Client: A lone tyrosine sits on a strand near a long helix in my target, a HotDog ACOT-type domain-containing protein. I have a 64-residue minibinder to pair with it.

Target: MDAAKRAADSRVSLAIITDPGQANSFGTLHGGVMLRLADECGAVAALRHASGGRITTAAIDSMTFLGPVYVGERVELAAEITYVGRSSLEARIEIFAEPLDRAQRRMVALGYGLYVALDDEGHPRPVPPLLLETASDHRTALAAKARQAVRLARRAEAAATEESESESP

Starting binder: MEGARELTKEEFEEMKKSAKKVAEWVMKDMDGDIIESVVLYKYKGLKIALHSNNGDESYFILKR

Structure prediction before any mutation:
Amino acid sequence: MDAAKRAADSRVSLAIITDPGQANSFGTLHGGVMLRLADECGAVAALRHASGGRITTAAIDSMTFLGPVYVGERVELAAEITYVGRSSLEARIEIFAEPLDRAQRRMVALGYGLYVALDDEGHPRPVPPLLLETASDHRTALAAKARQAVRLARRAEAAATEESESESP
Amino acid sequence: MEGARELTKEEFEEMKKSAKKVAEWVMKDMDGDIIESVVLYKYKGLKIALHSNNGDESYFILKR
Repeated sequence: MDAAKRAADSRVSLAIITDPGQANSFGTLHGGVMLRLADECGAVAALRHASGGRITTAAIDSMTFLGPVYVGERVELAAEITYVGRSSLEARIEIFAEPLDRAQRRMVALGYGLYVALDDEGHPRPVPPLLLETASDHRTALAAKARQAVRLARRAEAAATEESESESP
Repeated sequence: MEGARELTKEEFEEMKKSAKKVAEWVMKDMDGDIIESVVLYKYKGLKIALHSNNGDESYFILKR
């Protein structure tokens, strides 16, 4: 069993300058580009927590877009692990935008990525626990547990619906 | 489901007496051991959930 790790030990940031090829017809960054970058940033945080190996994305959910990103702006993403199960990890992903000619950094998106660590045969494998030291850490972990419960409830409902359809009413 | 509120074990067990299991989902490792699961119950038009993770249980009422 590996020793518990702090969220800060796995924290990741990524920054880019947007270009016209990433824009929609209104000159703002495609939401799909933001989702891809969020997934990549979250996956690296998950890899760092799991000490390498294989990570697969199980979901990107609860992504809230708070404002537009314009072509030419600097975009910064930050990911931090907020939940660790036996093999699953949640990363909180924050996205900020800033004009190049002004120091006006603003949050433009907030969301969560769910990842599963895999062994070489593609099965879930254990990851180190998340170390909770402060009251803030515990509050963050509780909120993350609630999000995980909702995700798994949705999966349970989807599985039950598929069984009903295959059985023919 | 828009969110969840945590229940104590005592609150969950009391609600469960009037609830019906409606779904479950599990994740297993290669040895067949359950590593994470949720069991979903219907309680008076709402849903309550038992989340089990690595031996730790948590209880929720799900908001709609």

Consultant: Every structure and binding effect here comes from computed models of the complex, not from measurement. Each variant mutates the template, meaning the best binder so far. The starting design has no reliable placement on the target.

Client: Assume E36->K is introduced in the binder's third strand. Is binding predicted to drop?

Consultant: Yes, it is. The charge is reversed, but the binder remains unplaced, so no contacts explain the loss.

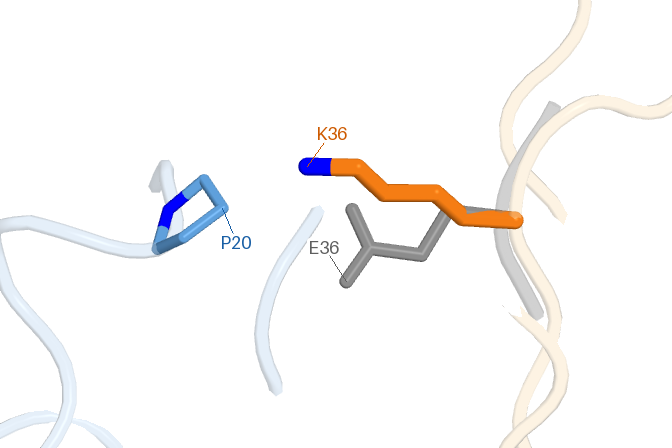
E36->K near target P20, with the old binder overlaid on the new pose (old side chain gray, new orange, target blue). Only one of the repeated predictions is pictured each time, with dashes for its possible hydrogen bonds; a bond that most other predictions lack is treated as absent in the text.

Client: I'm curious whether A4->K/E36->Y, in strands one and three, holds the target more firmly.

Consultant: No, less firmly in the prediction, again without a trustworthy pose to interpret.

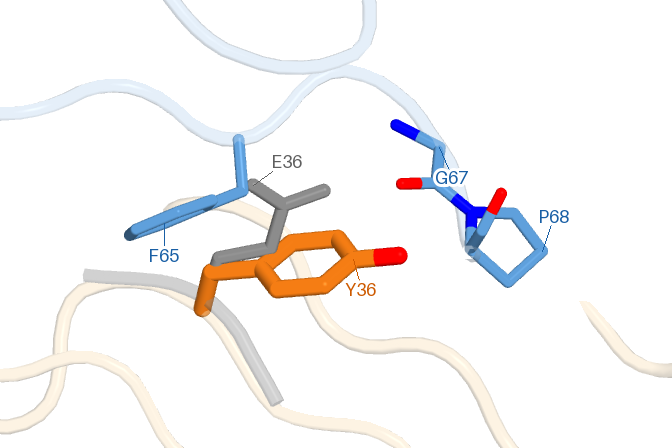
E36->Y near target F65, G67 and P68, old binder overlaid on the new pose.

Client: True or false: E6->R/N54->Y, in strand one and a loop, boosts affinity.

Consultant: False; predicted affinity goes down. Placement stays uncertain, and so does the cause.

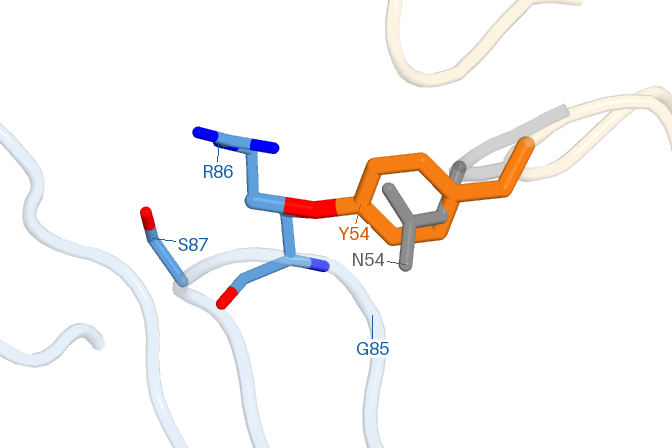
N54->Y with target G85, R86 and S87.

Client: With M1->Y in the amino-terminal loop, is the complex more or less stable?

Consultant: More stable, as modelled, and this becomes the template. A defined pose appears: binder Y1 rests against target R154 and E157, with a backbone hydrogen bond to R154 and another hydrogen bond to E157. Tyrosine's broad ring and polar tip plausibly suit this charged stretch of helix.

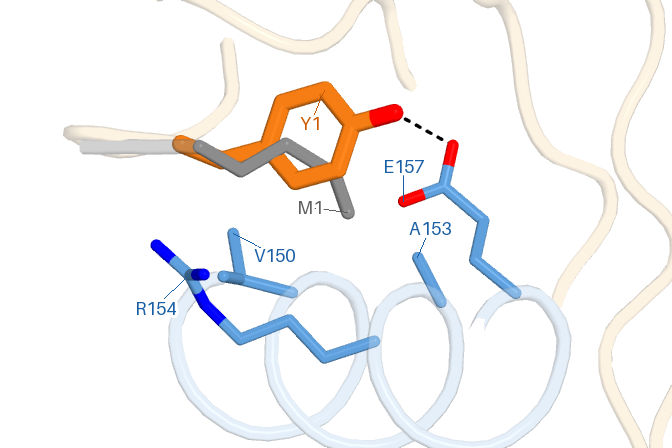
M1->Y with target V150, A153, R154 and E157.

Client: Binder K28, in strand two, grazes target P124, while N53, in strand four, brushes target Y83, G85 and R86. Would K28->I/N53->G beat the template?

Consultant: Probably not; it's predicted to fall short. The pose becomes uncertain. Glycine may loosen the strand, though either mutation could be responsible.

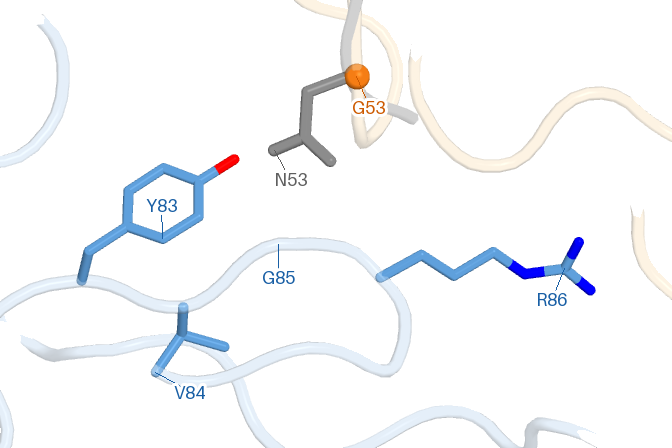
N53->G with target Y83, V84, G85 and R86.

Client: Binder E36 hydrogen-bonds to target Q148 and touches L152; binder N54 leans on target R86. How does E36->F/N54->Y rank?

Consultant: Below the template in predicted binding, with no dependable pose. Phenylalanine cannot make glutamate's hydrogen bond, which may contribute.

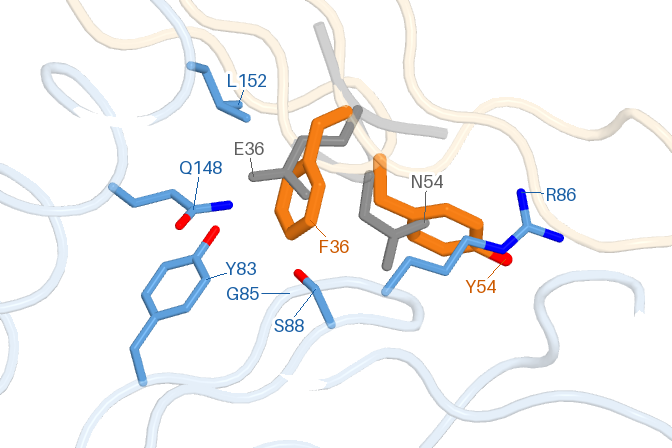
E36->F/N54->Y overlaid on the earlier pose, with target Y83, R86, Q148 and L152.

Client: Binder F60, in strand five, lies against target K145, A146 and A149. Assume it mutates along with N53, giving N53->Y/F60->Y. Is binding predicted to drop?

Consultant: Yes, and the binder no longer settles clearly. Added bulk at 53 or a buried hydroxyl at 60 might be the trouble.

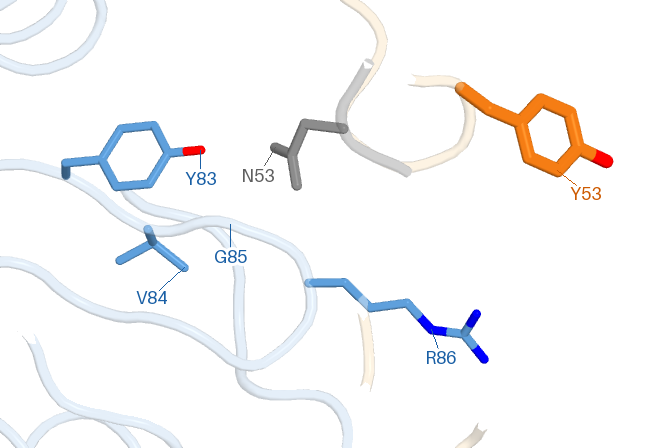
N53->Y overlaid on the earlier pose, with target Y83, V84, G85 and R86.

Client: Binder A4 skims target A146 and V150, and A23, in strand two, meets target A156. I wonder whether A4->V/A23->M grips more firmly.

Consultant: No, far less firmly, by prediction. No reliable pose remains; perhaps larger side chains crowd the helix.

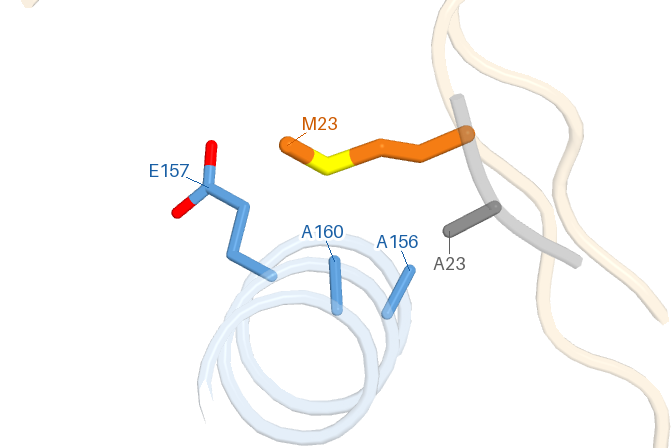
A23->M with target A156, E157 and A160.

Client: Binder W25, in strand two, covers target L152, R155 and A156. Binder H51, in strand four, just reaches target Y83, K145, Q148 and L152. True or false: W25->H/H51->Y raises affinity.

Consultant: False; computed affinity falls and the placement is doubtful. Losing tryptophan's large nonpolar face is one possible cause.

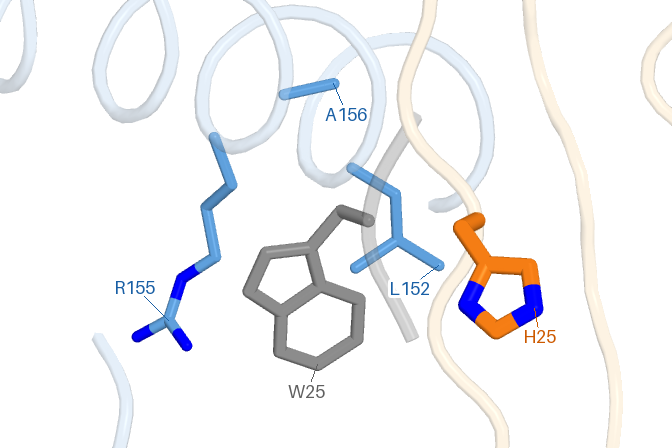
W25->H overlaid on the earlier pose, with target L152, R155 and A156.

Client: Binder V38, in strand three, presses on target L152. Does V38->A make the complex more or less stable?

Consultant: Less stable in the model, with no settled pose. Alanine is probably too short to maintain that hydrophobic contact.

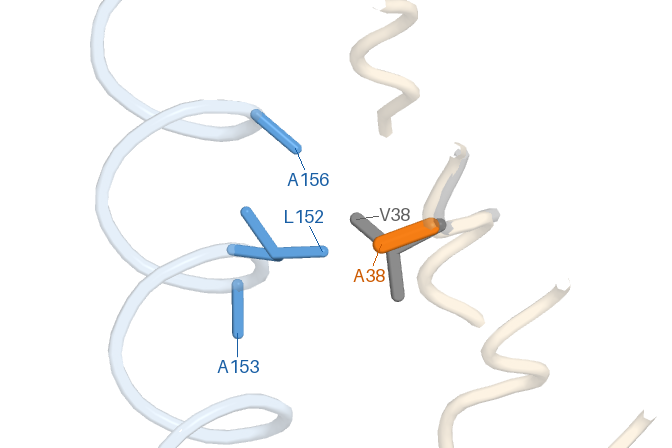
V38->A with target L152, A153 and A156.

Client: Binder M27, in strand two, hardly reaches target V116 and P124, and H51 has only its glancing contacts. Would M27->D/H51->F beat the template?

Consultant: Most likely, yes, by prediction, and both mutations carry forward. Binder F51 nestles against target Q148, A149 and L152, while D27 grazes target L152 and R155. Binder E36 gains packing against Q148, though W25 loses target L152 and N54 loses target R86. Phenylalanine's closer fit may explain the gain, but neither mutation is isolated.

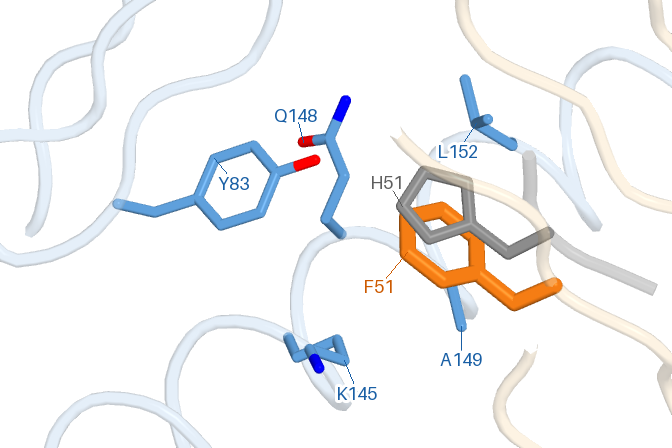
H51->F with target Y83, K145, Q148, A149 and L152.

Client: Binder W25 now meets target R155, A156 and A159, and F60 keeps its helix patch. Where does W25->Y/F60->L rank?

Consultant: Far below the template in predicted binding. Binder Y25 contacts target L152, R155 and A156, but L60 scarcely reaches target A146 and A149. New contacts, from binder Y1 to target V150 and binder S58 to target K145, don't compensate. I suspect those small alanines need a broad ring over them.

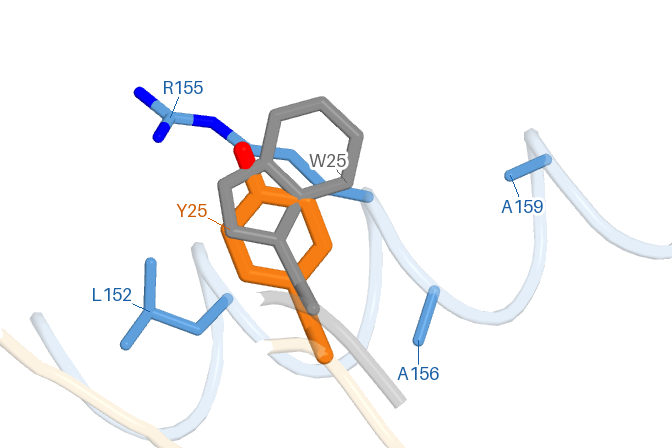
W25->Y with target L152, R155, A156 and A159.

Client: Binder I35, in strand three, touches target R86. Assume it changes along with W25, as W25->F/I35->V. Is binding predicted to drop?

Consultant: No, it's predicted to rise, making this the template. Binder F25 sits on target L152 and R155, and V35 keeps R86. Binder D27 gains a salt bridge to R86, and N53 trades a hydrogen bond to target Y83 for packing. Binder E36 and F51 lose packing against Q148 and L152, respectively. The smaller side chains may together let the binder reseat.

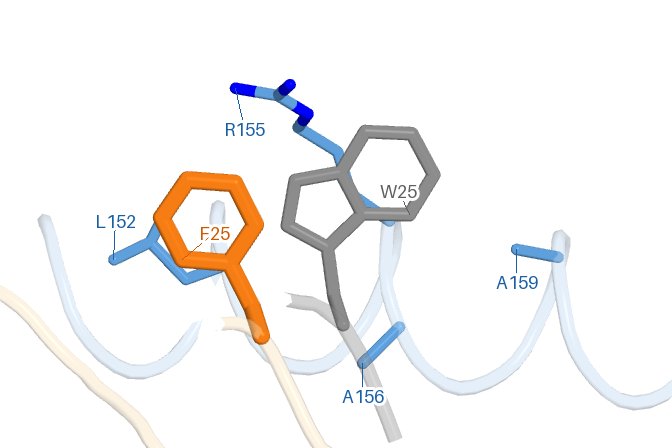
W25->F with target L152, R155, A156 and A159.

Client: Binder Y1 engages target V150, R154 and E157, and A23 still meets A156. I'd like your view on whether Y1->G/A23->L binds more firmly.

Consultant: No, less firmly, as computed. L23 keeps A156, but G1 makes no lasting contact, and binder E36 and L40 lose target L152 and E157, respectively. That fits tyrosine acting as an anchor.

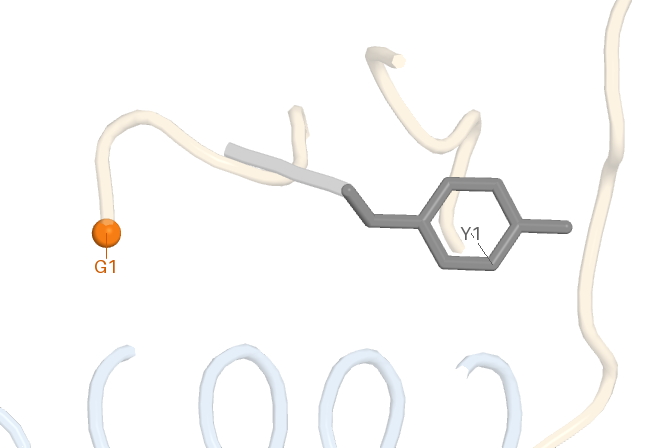
Y1->G, old binder overlaid on the new pose, with no target residue near enough to draw.

Client: Binder F25 rests on target L152 and R155, and F60 spans target L142, K145, A146 and A149. True or false: F25->I/F60->V boosts affinity.

Consultant: False; predicted affinity falls sharply. I25 keeps both partners, but V60 retains only L142. The pose shifts: binder E36 reaches target G85 and R86, and Y1 loses its hydrogen bond to E157. The missing ring at 60 is again the likelier cause.

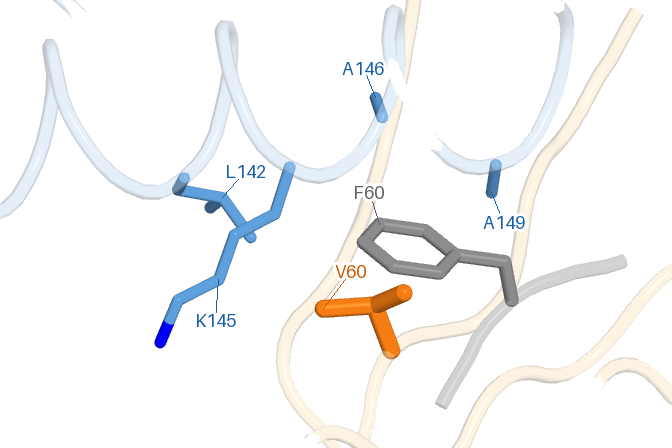
F60->V with target L142, K145, A146 and A149.

Client: Binder K28 now brushes target R86. With K28->F, is the complex more or less stable?

Consultant: Less stable, the model suggests. F28 finds no steady partner, while binder N53 regains its hydrogen bond to target Y83. These contacts don't explain the decline.

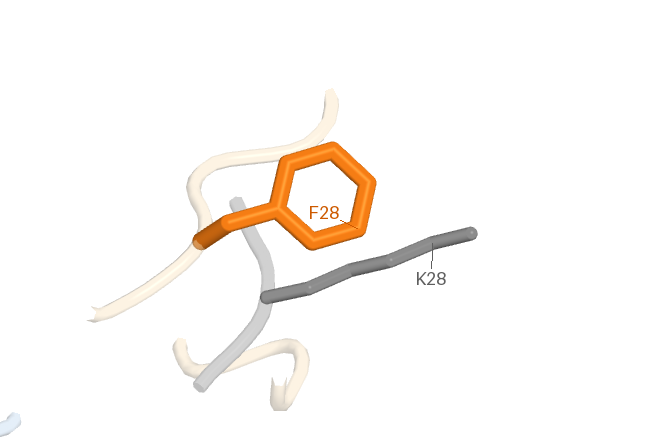
K28->F, old binder overlaid on the new pose, with no target residue near enough to draw.

Client: Binder V38 still touches target L152. Would V38->M beat the template?

Consultant: Most likely, yes; predicted binding improves and the mutation stays. M38 spans target A149, L152 and A153, probably because its longer, flexible side chain fills space beside the alanines. Binder Y1 gains target A153 and F25 gains A156, although binder A23, E36 and L40 lose some helix packing.

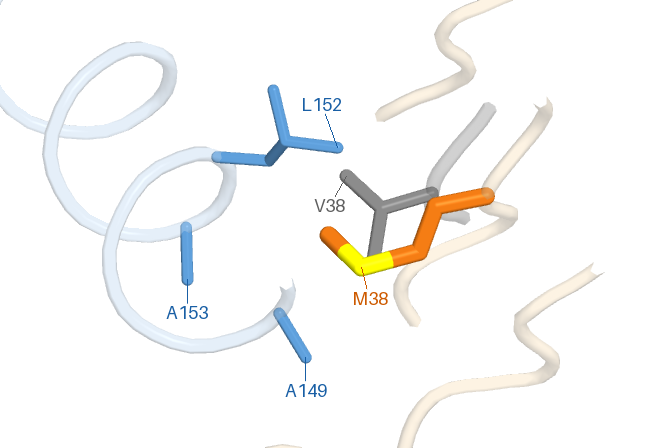
V38->M with target A149, L152 and A153.

Client: Which design is best overall?

Consultant: The one carrying M1->Y/W25->F/M27->D/I35->V/V38->M/H51->F. It has a confidently modelled interface and is predicted to bind far better than the start.

Final binder: YEGARELTKEEFEEMKKSAKKVAEFVDKDMDGDIVESMVLYKYKGLKIALFSNNGDESYFILKR

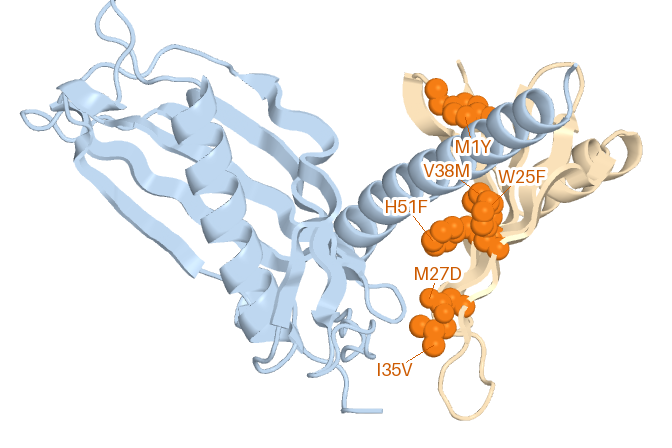
The final complex, target pale blue and binder pale orange, with mutated side chains as orange spheres.

Client: So what does this target want from a binder?

Consultant: The predictions favor hydrophobic cover along the target's alanine-rich helix. Binder F60 lies over L142, K145, A146 and A149; F51 over Q148, A149 and neighboring Y83; M38 and F25 around L152; and Y1 against V150, A153 and R154. Of these, only Y1 and M38 show gains as single mutations.

Beside the helix, they favor polar partners: binder D27 pairs with target R86, E36 hydrogen-bonds to target Y83 and Q148, and N53 to the backbone of target V84.

In the binder, avoid alanine at 38, phenylalanine at 28 and lysine at 36. Paired mutations also argue, less directly, against replacing F60, removing Y1, enlarging A4 or A23, or putting aromatic rings at 36, 53 or 54.